The surface this binder covers is a mostly helical patch on a GntR C-terminal domain-containing protein from Plantibacter, where a tryptophan lies among small side chains and several charged ones.

Target sequence: MHPQHRGKAGLMSVAAAEGDGVRPRRIHLFQTLGALIGGVTRVTVPSLGDVERAALVAEMDVIVRLIGRADPVAYAEHSWRLMDHLVACCPNRILVTTARDALALLSPHLSVTAETEWLDWAELGVDFPILRDAVAEGDAIAAELAVERLFGMAASPA

Starting minibinder, 93 residues: MKEKIEKLKKKVEEYEAGDPSKEELIELIEEIVEVMERVKTPDEEWDAFRLLMMAFFKLIKVLEAKKGGNGGIIERLLFLFFVAIKAFERLRQ

Predicted starting complex, target first:
């Protein structure tokens, strides 16, 4: 490679650095997206019509099944699509723009997460249905907290 | 520009349902990046980025179906994805 020097030192070194030197930055990016998507969720859930809510819940039901199968690539794809859909439903245009900027920045790291076995499928299997149920019930506060846990608590190196 | 994005959307949908080659998907991704460089509104930028993500996920799935070199293939996909993201970031500046 390349004048894109940070990727060059290179992919194996990047993976190790992500474990050692880069991991705090990735955790901070996930927490930032969790805060933004959590805020989107808090604002959006009360404004959802029945059709929109049912569509989002159906998408989340797909994701719950993918978690049960521990399919990391499919989970990453469908969770990205869910975030895109949820943001598109958000009535606050400034929040939409801000969330999309963060989502675009973090998208490569979502793919890496799927490949590194960082996902705790057991925790996801508990936490994701909480989000689905909160959205289905119109419980904006519970939905926000569930999103924030999925992005911050699941990534904690405890 | 909406017409170009709609044509790309149909092509992405066609590839998601079909069995495109790696080379066909890379060509599609390059086509989407070219459109991203020309769009002028935030909504068109996001529409193009959505198509890029869909094509990229399909490419990952195609490459996973093949044996041998999966670790090296995944690292190569990360480079391609970072290149696409940098192109997107450049358009926003």
């Amino acid at each position: 490679m390349h004048p894109q020097h940070r990727g060059k030192a290179g992919l194996m070194s990047v993976a190790a650095a992500e474990g050692d030197g880069v991991r705090p930055r990735r955790i901070h990016l996930f927490q930032t997206l969790g805060a933004l998507i959590g805020g989107v969720t808090r604002v959006t859930v009360p404004s959802l019509g029945d059709v929109e809510r049912a569509a989002l819940v159906a998408e989340m039901d797909v994701i719950v099944r993918l978690i049960g199968r521990a399919d990391p690539v499919a989970y990453a794809e469908h969770s990205w699509r869910l975030m895109d859909h949820l943001v598109a439903c958000c009535p606050n245009r400034i929040l939409v723009t801000t969330a999309r900027d963060a989502l675009a920045l973090l998208s490569p790291h979502l793919s890496v997460t799927a490949e590194t076995e960082w996902l705790d499928w057991a925790e996801l299997g508990v936490d994701f249905p909480i989000l689905r149920d909160a959205v289905a019930e119109g419980d904006a506060i519970a939905a926000e907290l569930a999103v924030e846990r999925l992005f911050g608590m699941a990534a904690s190196p405890a | 520009m909406k017409e170009k994005i709609e044509k790309l959307k149909k092509k992405v949908e066609e590839y998601e349902a079909g069995d495109p080659s790696k080379e066909e998907l890379i060509e599609l991704i390059e086509e989407i990046v070219e459109v991203m460089e020309r769009v002028k509104t935030p909504d068109e930028e996001w529409d193009a980025f959505r198509l890029l993500m869909m094509a990229f996920f399909k490419l990952i799935k195609v490459l996973e179906a093949k044996k041998g070199g999966n670790g090296g293939i995944i690292e190569r996909l990360l480079f391609l994805f970072f290149v696409a993201i940098k192109a997107f970031e450049r358009l926003r500046q």

All structures and binding effects here are computed predictions, with no laboratory measurements behind them. The binder meets the target mainly through its helices 3 and 4. Each mutant is made from, and compared with, the best design so far, which I call the template.

Phenylalanine 56 to threonine seems not to matter for predicted binding. This helix 3 phenylalanine only grazes target Ser111, and threonine makes no lasting contact, so there is probably little to lose. The template keeps Phe56.

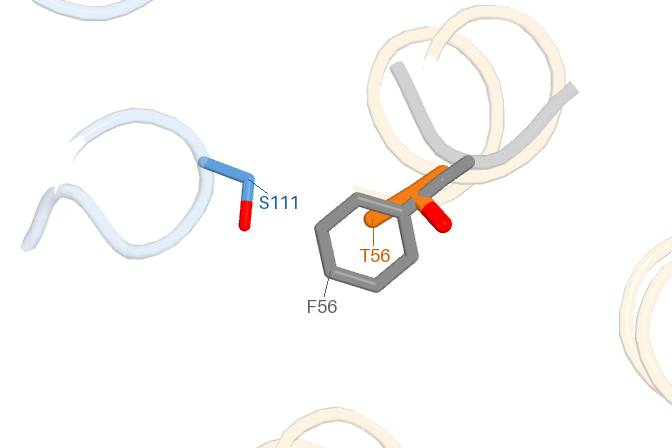
Phenylalanine 56 to threonine beside target Ser111, with the old side chain gray, the new one orange and the target blue. These views use one predicted model apiece and draw its polar contacts as dashes; the discussion ignores those that don't recur across predictions.

After glutamate 64 to isoleucine, on helix 3, predicted binding is sharply reduced. The glutamate rests against target Val73, while the mutant has no reliable docked position. Isoleucine looks like a natural partner for valine, but its branched shape may fit poorly here. Glu64 stays.

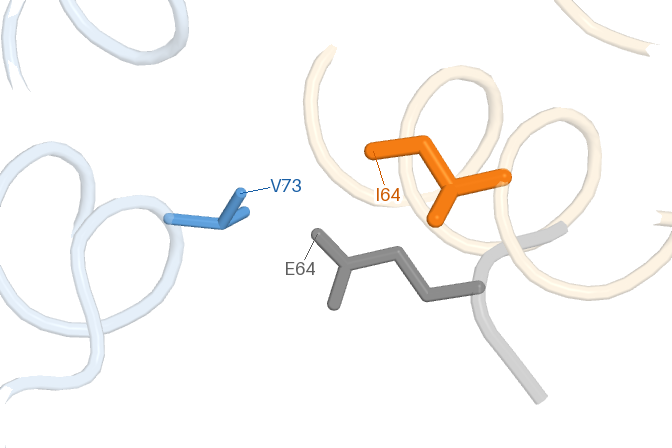
Glutamate 64 to isoleucine, with target Val73.

All told, the phenylalanine 82 to serine mutant is predicted to bind more strongly. Neither side chain at this helix 4 position touches the target consistently, so the contacts don't explain the gain. This mutant becomes the template.

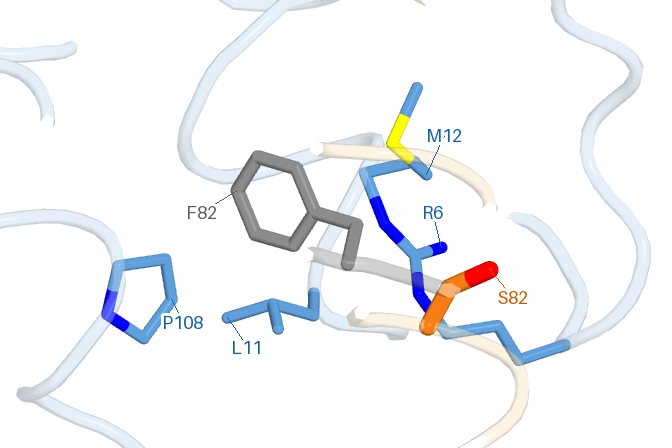
Phenylalanine 82 to serine, with target Arg6, Leu11, Met12 and Pro108.

With methionine 53 to glutamine introduced, modelled affinity falls steeply. The methionine reaches from helix 3 to target Trp80 and Ser107, and the mutant cannot be placed with confidence. Glutamine is similar in length, which suggests that the trouble is a polar amide where the tryptophan favors a greasy partner. Met53 stays.

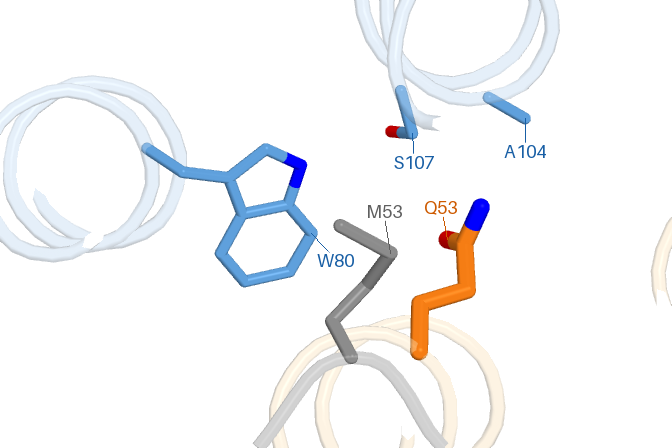
Methionine 53 to glutamine, overlaid on the template's pose, with target Trp80, Ala104 and Ser107.

Phenylalanine 57 to tyrosine seems to hurt predicted binding badly. The original helix 3 ring nestles against target Ala76, Glu77, Trp80 and Ser111, but with tyrosine no convincing complex emerges. The extra hydroxyl may lack room or a hydrogen-bond partner. The template is unchanged.

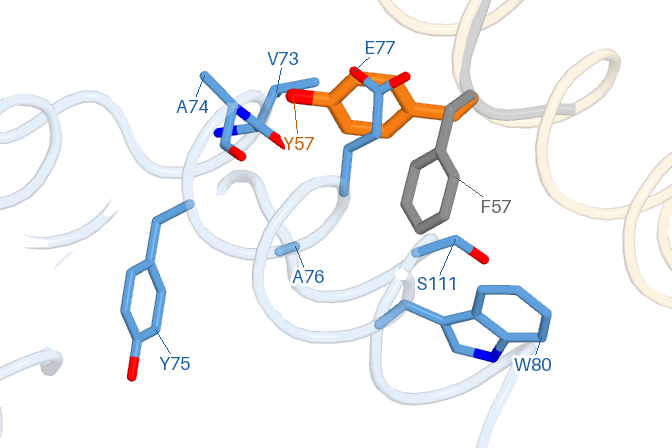
Phenylalanine 57 to tyrosine, overlaid on the template's pose, with target residues including Ala76, Glu77, Trp80 and Ser111.

Binding after arginine 92 to tyrosine is predicted to be reduced. The helix 4 arginine forms a salt bridge with target Asp101, whereas tyrosine finds no steady partner and the binder shifts. Losing the charge pair is the likely cost, and Arg92 stays.

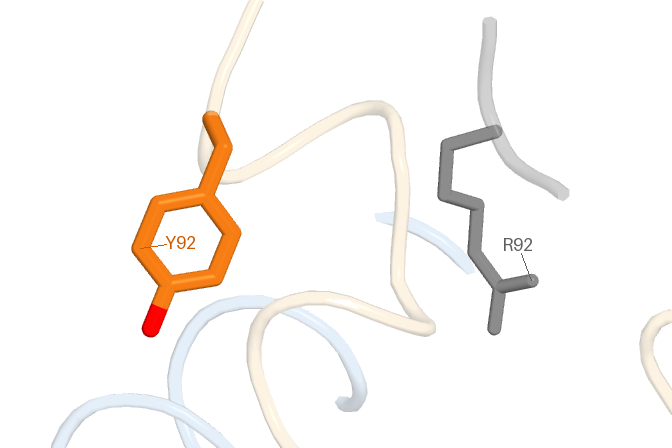
Arginine 92 to tyrosine, with the template overlaid on the mutant's pose.

The phenylalanine 49 to leucine mutant is expected to bind far more weakly. From helix 3, the phenylalanine touches target Trp80, Ala104 and Ser107, while leucine reaches only Ala104. Being hydrophobic is apparently not enough without the ring's breadth. The template keeps Phe49.

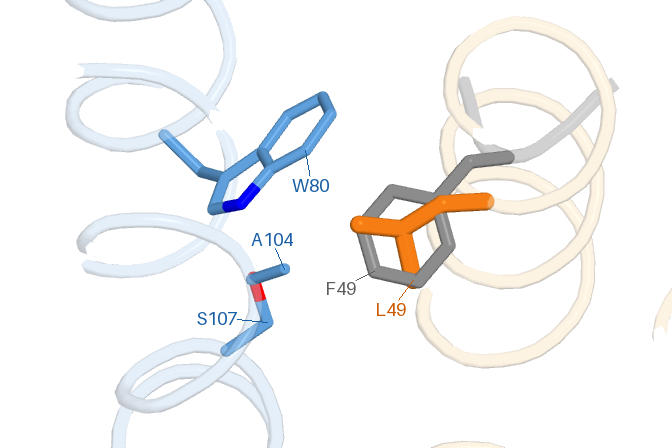
Phenylalanine 49 to leucine, with target Trp80, Ala104 and Ser107.

With phenylalanine 88 to leucine, on helix 4, computed affinity rises. The phenylalanine lies against target Asp101 and Ala104, and leucine merely brushes Ala104. Less contact doesn't obviously explain a gain, though a bulky ring may be an awkward neighbor for the charged aspartate. Leu88 joins Ser82 in the template.

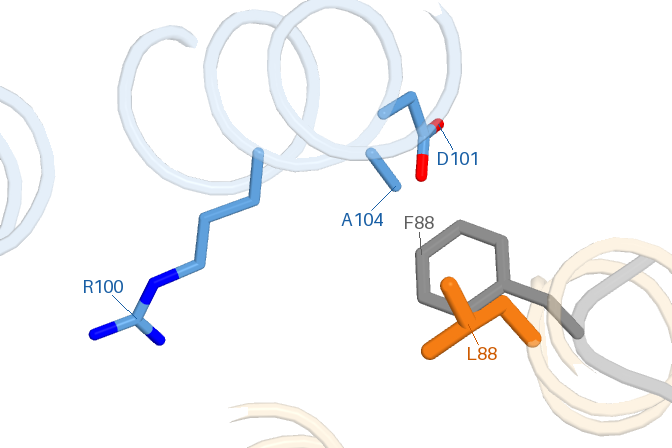
Phenylalanine 88 to leucine, with target Arg100, Asp101 and Ala104.

Methionine 54 to glutamate seems to help predicted binding. The helix 3 methionine only skims target Arg81, and the glutamate has no stable contact, so a new salt bridge can't take the credit. The binder shifts, bringing its Phe56 against target Leu110 and its Leu78 and Ile85 against target Pro108, while its Glu16 loses a salt bridge to target Arg81. The added nonpolar packing may outweigh that loss. Glu54 is carried forward.

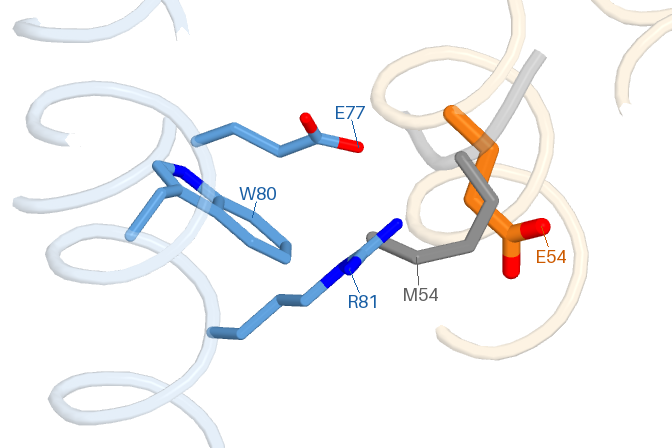
Methionine 54 to glutamate, with target Glu77, Trp80 and Arg81.

After isoleucine 60 to leucine together with phenylalanine 79 to lysine, modelled binding is improved. On helix 3, position 60 keeps target Val73 and trades target Val112 for Ser111. On helix 4, position 79 has no firm contact before or after. Binder Leu78 also eases away from target Pro108, and binder Glu64 comes near the like-charged target Asp71. These contacts offer no clear explanation, and neither mutation can be credited alone. Both enter the template.

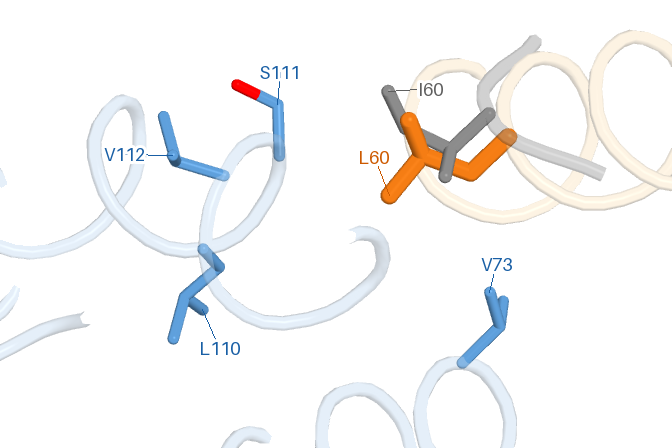
Isoleucine 60 to leucine, with target Val73, Leu110, Ser111 and Val112.

All told, the mutant combining tryptophan 46 to tyrosine and phenylalanine 81 to tryptophan is predicted to bind much more weakly. On helix 3, the tyrosine still hydrogen-bonds to target Asp84 and touches Arg100, but loses target Trp80 and Ala104. On helix 4, the new tryptophan keeps target Pro108 and exchanges Ser107 for Ser111.

The binder also moves. Its Asp43 meets target Thr97, its Ile85 meets target His109, and its Glu89 forms a salt bridge with target Arg25. Meanwhile binder Phe56 and Phe57 both leave target Leu110, and Phe57 leaves target Trp80. Poorer packing around Trp80 is a plausible cause, though either mutation could be responsible. Neither is kept.

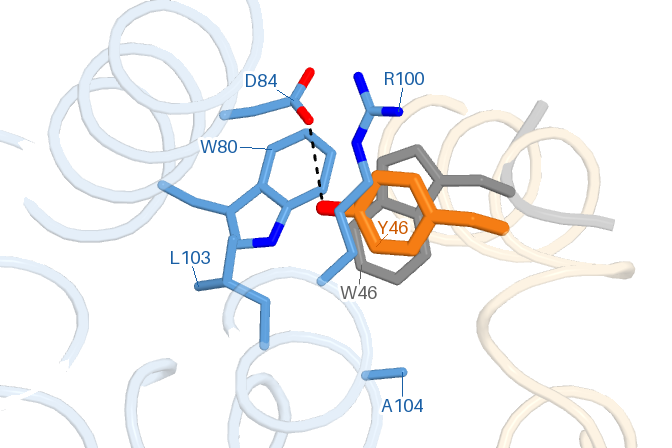
Tryptophan 46 to tyrosine, with target Trp80, Asp84, Arg100, Leu103 and Ala104.

With arginine 50 to tyrosine introduced, expected affinity drops a long way. The helix 3 arginine makes a salt bridge with target Asp84, and the mutant has no dependable binding mode. That bridge seems to be worth more than any relief from repulsion by nearby target Arg100, although the ring may also fit badly. Arg50 stays.

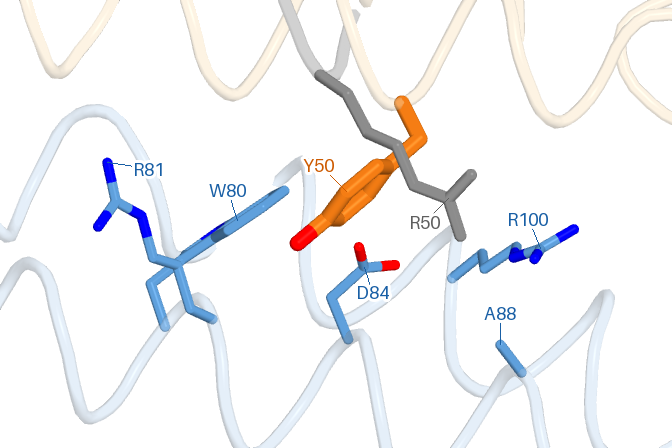
Arginine 50 to tyrosine, overlaid on the template's pose, with target residues including Trp80, Asp84 and Arg100.

Phenylalanine 49 to serine appears to damage predicted binding severely. In this template the ring sits against target Trp80 and Ala104, and with serine the binder's placement becomes uncertain. As with leucine, a smaller side chain probably can't fill the space beside the tryptophan. Phe49 is retained.

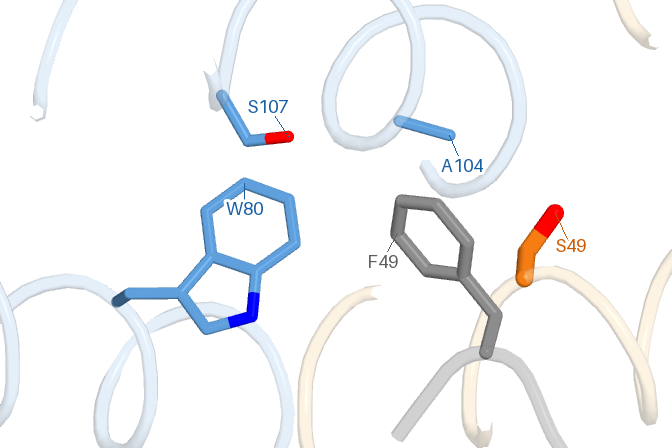
Phenylalanine 49 to serine, with target Trp80, Ala104 and Ser107.

After leucine 78 to methionine, computed binding is essentially unchanged. The helix 4 leucine hardly reaches target Pro108, while methionine settles against it. The closer contact evidently adds little, perhaps because it means restraining a flexible side chain. The template keeps Leu78.

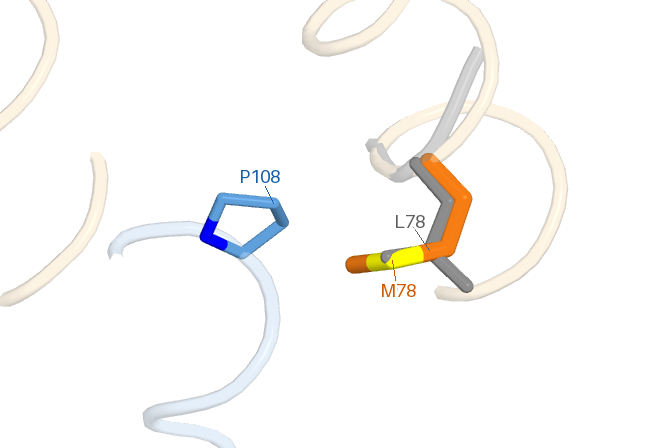
Leucine 78 to methionine, with target Pro108.

The phenylalanine 57 to histidine mutant is predicted to bind far more weakly. Here the phenylalanine fits among target Ala76, Glu77, Trp80 and Leu110, and histidine yields no trustworthy complex. Taken with the tyrosine result, this suggests that the site disfavors polar rings, whether larger or smaller. Phe57 stays.

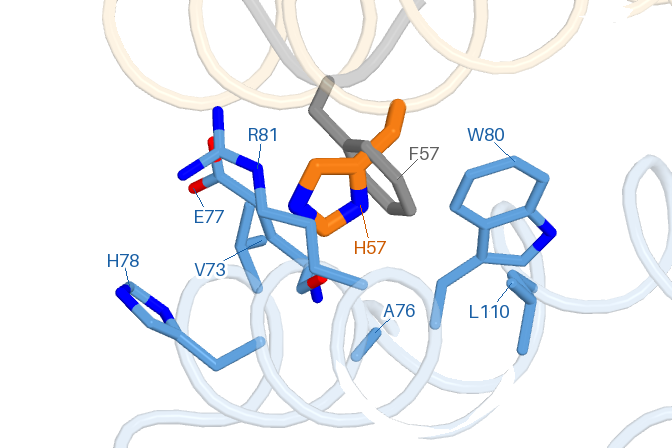
Phenylalanine 57 to histidine, overlaid on the template's pose, with target residues including Ala76, Glu77, Trp80 and Leu110.

The best design overall carries methionine 54 to glutamate, isoleucine 60 to leucine, phenylalanine 79 to lysine, phenylalanine 82 to serine and phenylalanine 88 to leucine. It is predicted to bind far better than the start, with a confidently modelled interface.

Final sequence: MKEKIEKLKKKVEEYEAGDPSKEELIELIEEIVEVMERVKTPDEEWDAFRLLMEAFFKLLKVLEAKKGGNGGIIERLLKLFSVAIKALERLRQ

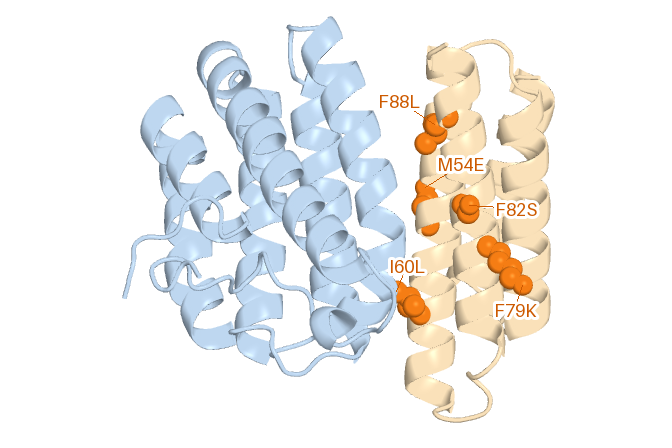
The final complex, with the target pale blue, the binder pale orange and side chains that differ from the start as orange spheres.

What the predictions favor against this target is, first, a hydrophobic cluster on binder helix 3 around target Trp80: Trp46, Phe49, Met53 and Phe57. Position 49 prefers a broad ring, 53 a flexible nonpolar chain and 57 a ring without polar atoms. Trp46 also hydrogen-bonds to target Asp84, though it is changed only in a double mutant.

Around that cluster, the predictions favor positive charges facing the target's acids, with binder Arg50 on Asp84 and binder Arg92 on Asp101. Binder Lys61 likewise pairs with target Glu77, but is untested. Nonpolar binder residues complete the interface, with Leu60 against target Val73, and Phe56, Phe81 and Ile85 along the target stretch from Ala104 to Ser111.

At the binder's margins, the favored design has a smaller residue at 88 and polar ones at 54, 79 and 82, while keeping glutamate at 64. The changes the predictions argue against are shrinking 49, adding polarity at 53 or 57, putting isoleucine at 64, and trading either salt-bridging arginine for tyrosine.